Biochemist: The target is small ubiquitin-related modifier 2 (SUMO2), a protein that cells attach to other proteins.

Its sequence is: MADEKPKEGVKTENNDHINLKVAGQDGSVVQFKIKRHTPLSKLMKAYCERQGLSMRQIRFRFDGQPINETDTPAQLEMEDEDTIDVFQQQTGGVY

The starting nanobody is: EVQLVESGGGLVKPGGSLRLSCAASGRALSDYISAWFRQAPGKEREFVSAISDDGTTYYADSVKGRFTISRDNAKNSLYLQMNSLRAEDTAVYYCAASDLFIGDGSELAFDYWGQGTLVTVSS

Where does the binder sit?

Structural biologist: Along the target's Val30 to Lys35 strand and the helix bearing Lys42, Leu43 and Arg50, with His17 nearby. The binder's CDR3 loop pairs with that strand, backbone to backbone. Numbering is sequential along each chain. All the structures and binding effects we discuss are computed rather than measured.

Biochemist: Call the best design at any point the parent. What does D99Y+L100I do?

Structural biologist: Binder Asp99 salt-bridges target Lys42 and hydrogen-bonds Thr38, while Leu100 nestles against target Phe32, Ile34, Lys42 and Leu43. Predicted binding is much weaker. Tyr99 loses both those bonds, and Ile100 reaches only Phe32 and Ile34. Either swap could be responsible.

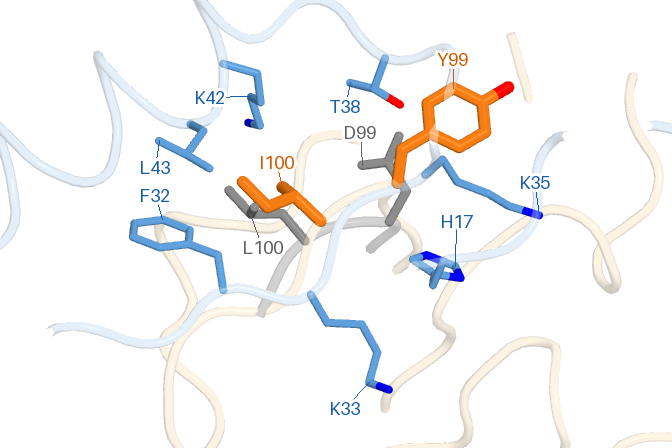
D99Y+L100I, with old side chains gray, new ones orange, and target residues including Phe32, Thr38 and Lys42 blue. These views use one predicted model apiece and draw its polar contacts as dashes; the text goes by what most predictions agree on, which may be fewer bonds.

Biochemist: What about G103L+E107Y?

Structural biologist: Binder Gly103 pairs with the backbone of target Gln31; Glu107 has no lasting contact. Predicted affinity increases, and this becomes the parent. Leu103 keeps the pairing and rests against target Gln31 and Phe32, while binder Asp54 gains a salt bridge to target Lys33. The added packing may help, though Tyr107, without a partner, could contribute indirectly.

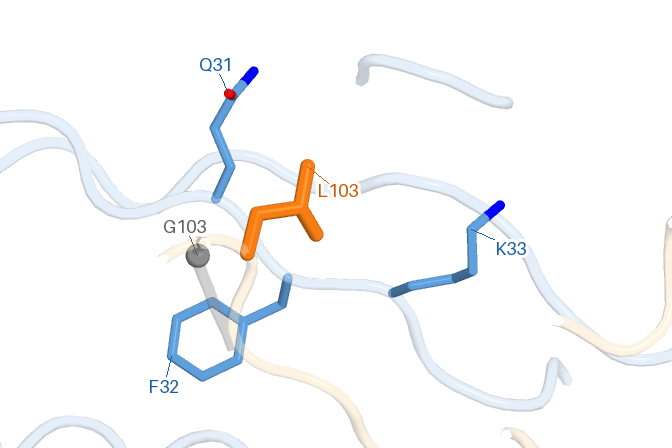
G103L beside target Gln31, Phe32 and Lys33.

Biochemist: And I33N+L100F?

Structural biologist: Binder Ile33 lies against target His17 and Lys33, and Leu100 sits between strand and helix. Predicted binding is sharply reduced. No reliable pose emerges, so I can only suggest that asparagine is too polar or phenylalanine too bulky.

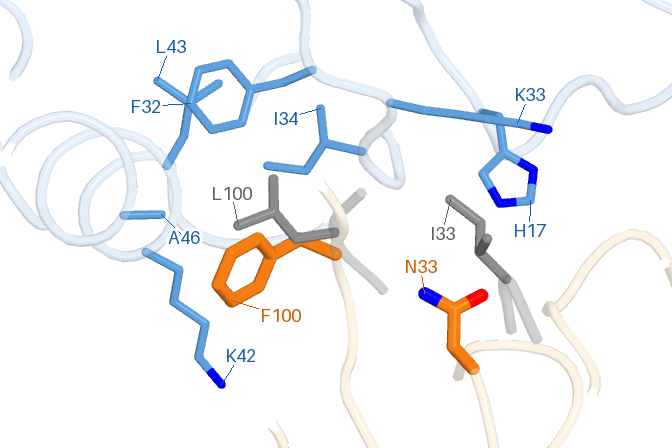
I33N+L100F with target His17, Phe32, Lys33 and Leu43.

Biochemist: How does L100Q+F101I fare?

Structural biologist: Binder Leu100 occupies that hydrophobic groove, and Phe101 pairs with the backbone of target Lys33. The design is predicted to bind far more weakly. Its placement is uncertain; burying a polar glutamine may be costly, but the swaps aren't separated.

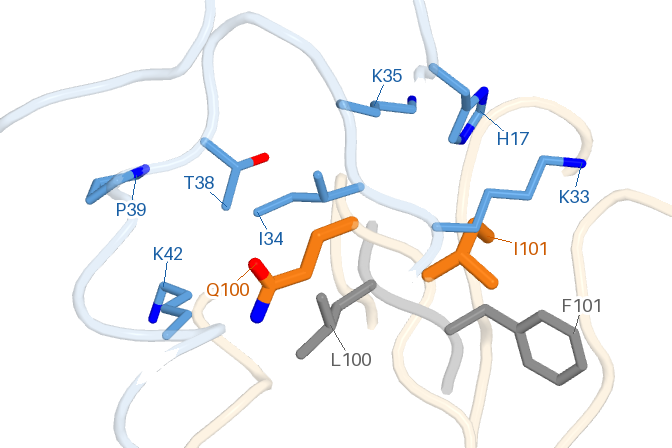
L100Q+F101I near target Lys33, Ile34 and Lys42.

Biochemist: What happens with D31N+I102V?

Structural biologist: Binder Asp31 hydrogen-bonds target Lys35 through its backbone, and Ile102 touches target Phe32 and Arg50. Predicted affinity decreases steeply. Asn31 only grazes the target, Val102 loses Arg50, and neighbouring CDR3 contacts loosen. Valine may be too short, though the lost bond could also matter.

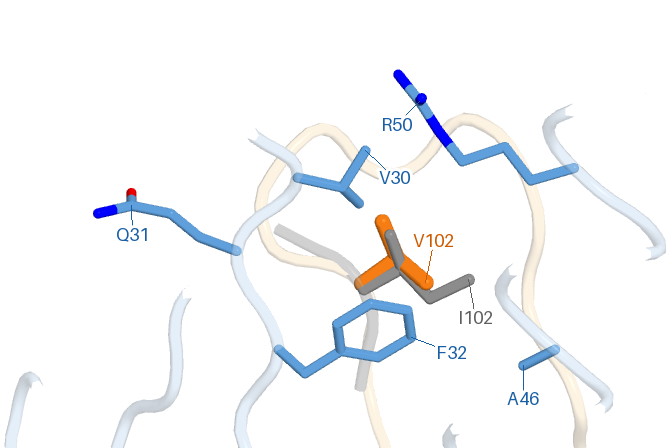
I102V with target Phe32 and Arg50.

Biochemist: And F101D+I102E?

Structural biologist: Binder Phe101 supplies strand pairing, and Ile102 covers target Phe32. The pair is predicted to diminish binding greatly, leaving no dependable pose. Despite the target's nearby positive charges, two carboxylates probably suit this partly hydrophobic stretch poorly.

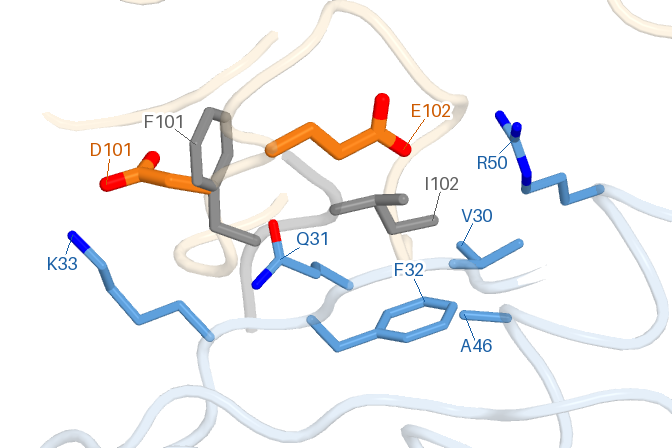
F101D+I102E near target Phe32, Lys33 and Arg50.

Biochemist: What does D31Y+S34T give?

Structural biologist: Binder Asp31 has just its backbone bond to target Lys35, and Ser34 has no regular partner. Predicted binding is improved, so both swaps carry forward. Tyr31 keeps the bond and also lies against the lysine, plausibly because a ring suits its hydrocarbon stem. Thr34 makes no steady contact.

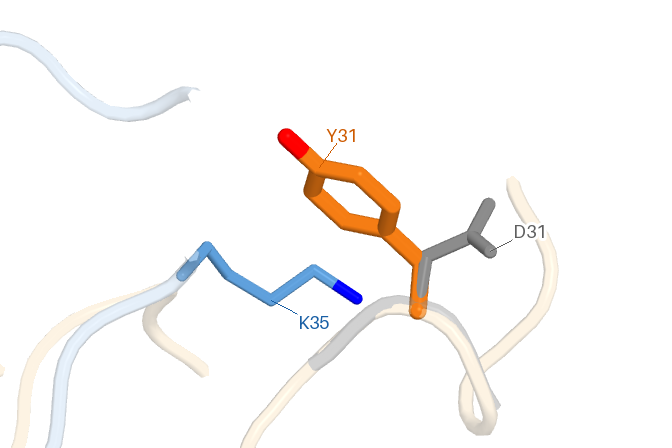
D31Y beside target Lys35, with the old binder laid onto the new pose.

Biochemist: How about T56S+S106T?

Structural biologist: Neither binder residue engages the target consistently. This design is predicted to bind more tightly and becomes the parent. The pose shifts: Thr106 hydrogen-bonds target Arg50, binder Tyr107 meets target Ala46, and Ser56 brushes target Lys33. The new helix contacts may outweigh those lost by binder Ser98 and Leu108.

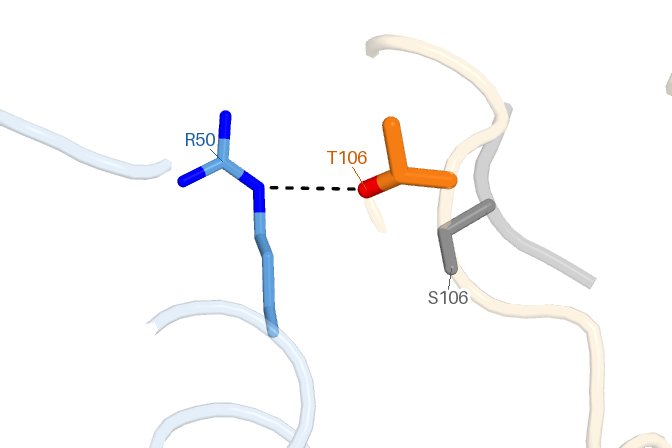
S106T beside target Arg50.

Biochemist: What about L100V alone?

Structural biologist: Binder Leu100 spans the groove from target Phe32 to Leu43. Predicted binding is far weaker. Valine keeps the other groove contacts but misses Leu43, suggesting that hydrophobic character needs to come with leucine's reach.

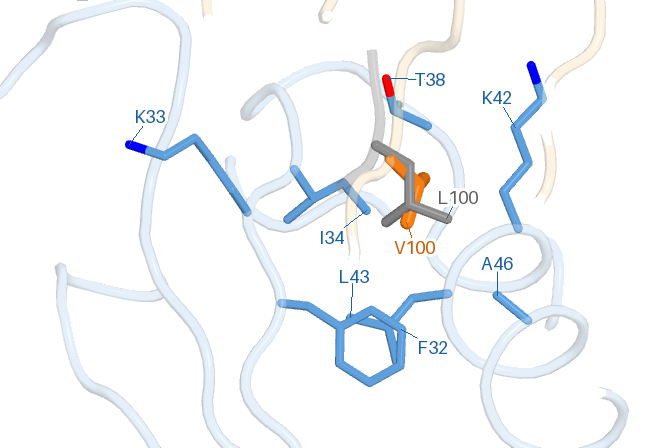
L100V among target Phe32, Ile34, Lys42 and Leu43.

Biochemist: And T34S+Y107E?

Structural biologist: Binder Thr34 has no stable contact, while Tyr107 leans on target Ala46. Predicted affinity decreases greatly. Glu107 gives up that contact, and binder Thr106 loses its bond to target Arg50. Tyrosine may hold this stretch against the helix, although Thr34 could matter indirectly.

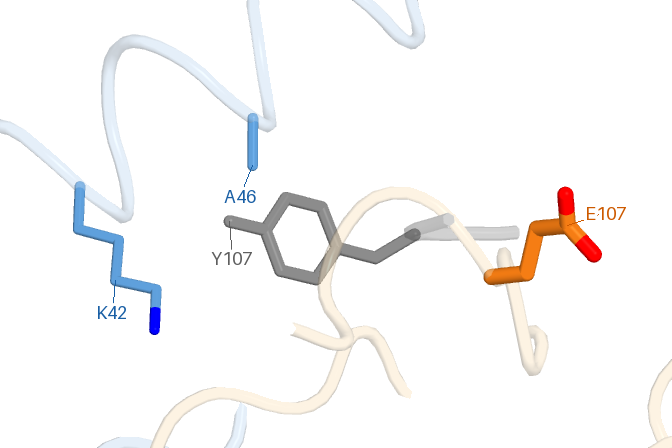
Y107E near target Lys42 and Ala46.

Biochemist: What comes of S30N+L100F?

Structural biologist: Binder Ser30 lacks a steady partner; Leu100 fills the groove. Predicted binding is severely reduced, with no trustworthy pose. Both designs containing Phe100 behave this way, which suggests crowding without isolating it.

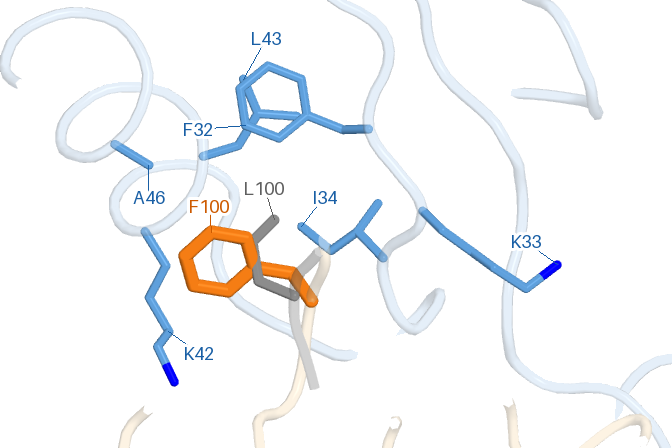
L100F among target Phe32, Ile34 and Leu43.

Biochemist: And A109D?

Structural biologist: Binder Ala109 makes no persistent contact. The swap is predicted to boost binding and joins the parent. Asp109 sits near target Glu49, a like charge, so its own contacts don't explain the gain. Binder Asp99 does regain a backbone hydrogen bond to target His17, perhaps through a loop adjustment.

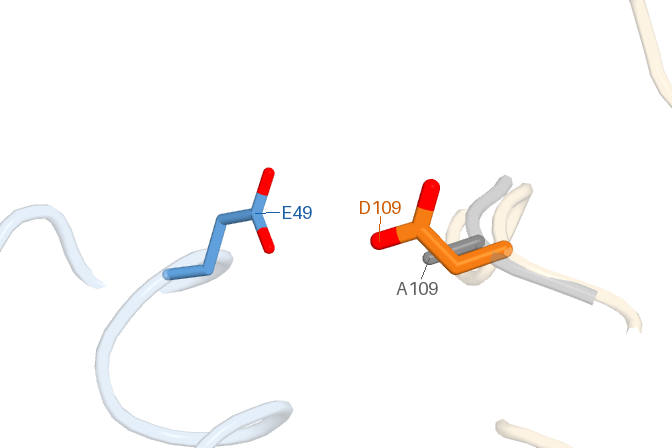
A109D beside target Glu49.

Biochemist: What does I33T+D109A do?

Structural biologist: Binder Ile33 touches target His17 and Lys33, and Asp109 neighbours target Glu49. Predicted binding is much weaker, and the pose is unresolved. Undoing A109D probably costs something, and the smaller, polar threonine may pack less well.

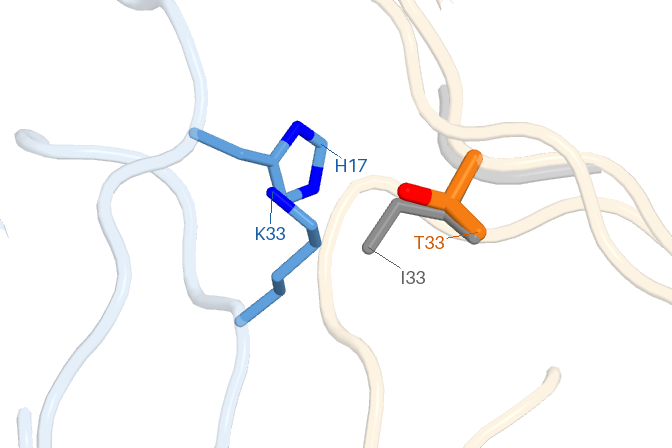
I33T with target His17 and Lys33, the variant laid onto the earlier design's pose.

Biochemist: How about Y31D+L103R?

Structural biologist: Binder Tyr31 rests on target Lys35, and Leu103 now covers target Gln31, Phe32 and Lys33. Predicted affinity decreases. Arg103 adds a hydrogen bond to Gln31 but leaves the other two, while Asp31 keeps only its backbone bond. Lost packing at either position is a plausible cause.

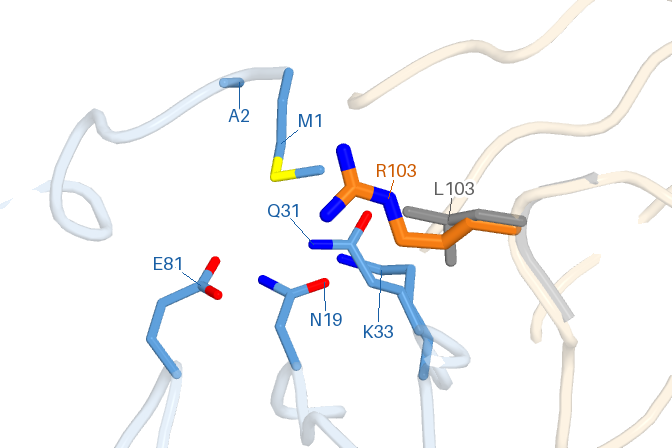
L103R near target Gln31 and Lys33, with the old binder laid onto the new pose.

Biochemist: And Y32F+S98R?

Structural biologist: Binder Tyr32 skims target His17 and Lys35, and Ser98 skims target His17 and Lys42. The design is predicted to bind much more weakly and cannot be placed reliably. Arginine might crowd or repel Lys42, or the tyrosine hydroxyl might support the binder's loops.

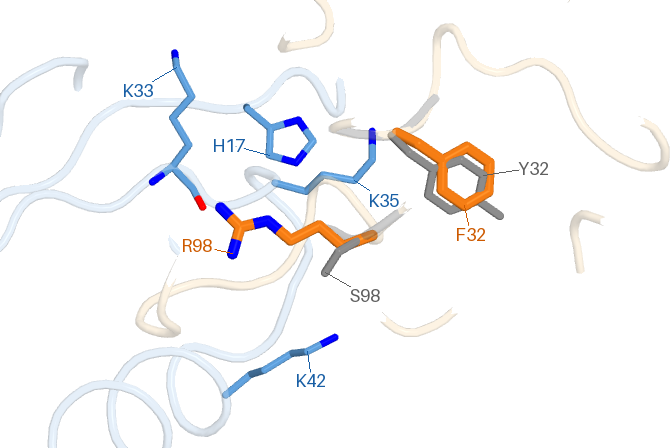
Y32F+S98R near target His17, Lys35 and Lys42, the variant laid onto the earlier design's pose.

Biochemist: What about S56R+D99N?

Structural biologist: Binder Ser56 has no firm contact; Asp99 pairs its charge with target Lys42. Predicted binding is greatly reduced. Asn99 still hydrogen-bonds target Thr38 and Lys42 but cannot form the salt bridge, so charge probably matters, as Tyr99 also suggests. Arg56 finds no partner, and binder Tyr58 loses target Lys33, which could add to the cost.

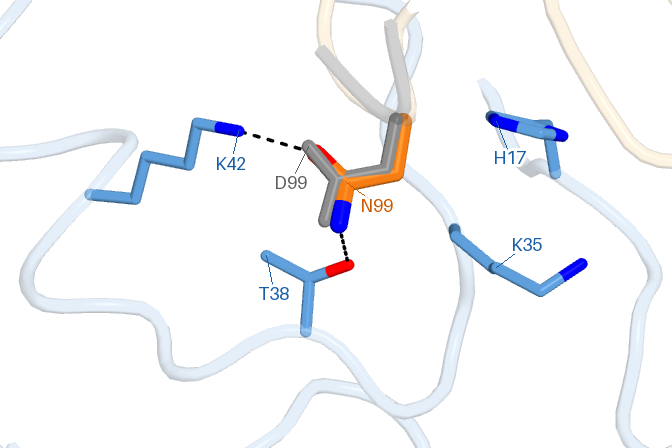
D99N with target His17, Lys35, Thr38 and Lys42.

Biochemist: How does D104Q fare?

Structural biologist: In this parent, binder Asp104 salt-bridges target Arg50. Predicted affinity decreases sharply. Gln104 instead touches target Val30 and hydrogen-bonds Gln31, but these neutral contacts apparently cannot replace the charge pair.

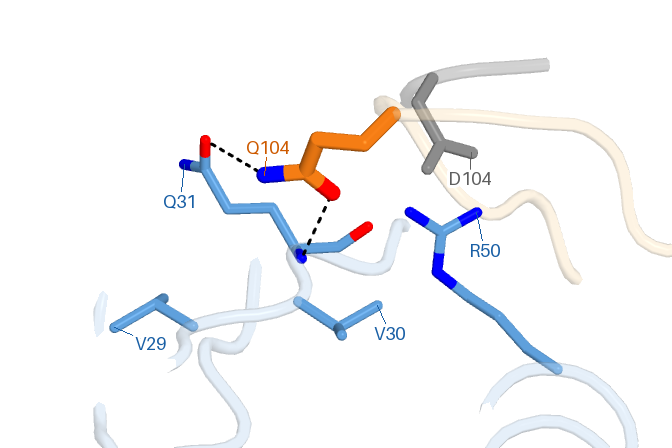
D104Q with target Val30, Gln31 and Arg50.

Biochemist: And Y31D+L100V?

Structural biologist: Binder Tyr31 lies along target Lys35, and Leu100 reaches target Leu43. Predicted binding is weaker. Both packing contacts disappear, as does binder Asp99's salt bridge, and any of these could contribute. The contacts don't explain why the drop is milder than for L100V alone in an earlier parent.

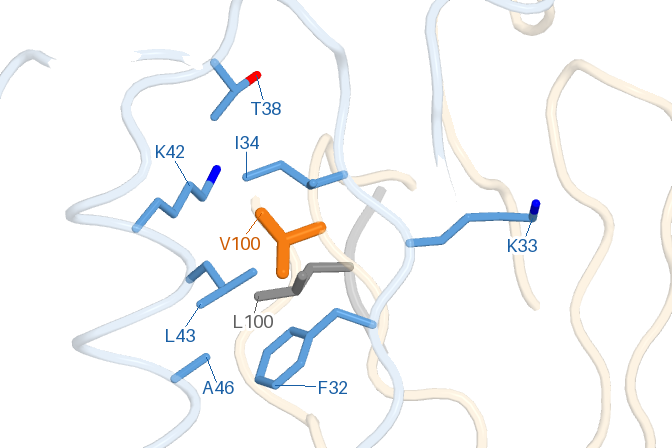
L100V beside target Phe32, Lys42 and Leu43.

Biochemist: What does D111R do?

Structural biologist: Binder Asp111 also salt-bridges target Lys42. The swap is predicted to diminish binding greatly. Arg111 hardly reaches the lysine, and reversing the charge likely turns attraction into repulsion.

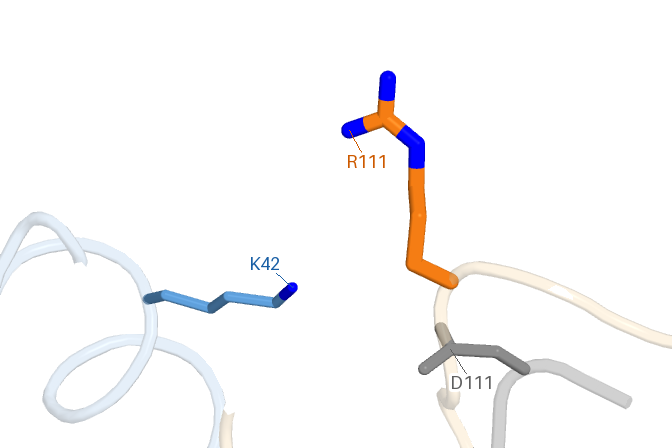
D111R beside target Lys42.

Biochemist: Which design comes out best overall?

Structural biologist: The one carrying D31Y+S34T+T56S+G103L+S106T+E107Y+A109D. It is predicted to bind far more tightly than the starting nanobody, with a confidently modelled interface.

Its sequence is: EVQLVESGGGLVKPGGSLRLSCAASGRALSYYITAWFRQAPGKEREFVSAISDDGSTYYADSVKGRFTISRDNAKNSLYLQMNSLRAEDTAVYYCAASDLFILDGTYLDFDYWGQGTLVTVSS

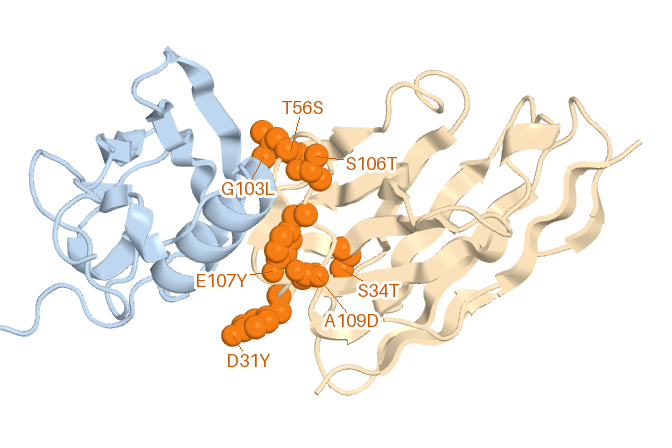
The whole final complex, with the target pale blue, the binder pale orange and side chains that differ from the start as orange spheres.

Biochemist: So what does this target want from a binder?

Structural biologist: The predictions favor a CDR3 whose backbone pairs with the target strand at binder positions 99, 101 and 103, with leucine at 100 filling the groove and Ile102 and Leu103 covering target Phe32. Around that core they favor acids: binder Asp99 and Asp111 for target Lys42, and Asp104 for target Arg50. Binder Tyr31, Ile33 and Tyr107 add packing and Thr106 a hydrogen bond, though that evidence comes from paired swaps. Asp109 is favored for unclear reasons.

They disfavor shorter, bulkier, differently branched or polar replacements for Leu100, acids at 101 and 102 together, and neutralizing or reversing the salt-bridging aspartates, even when new hydrogen bonds appear.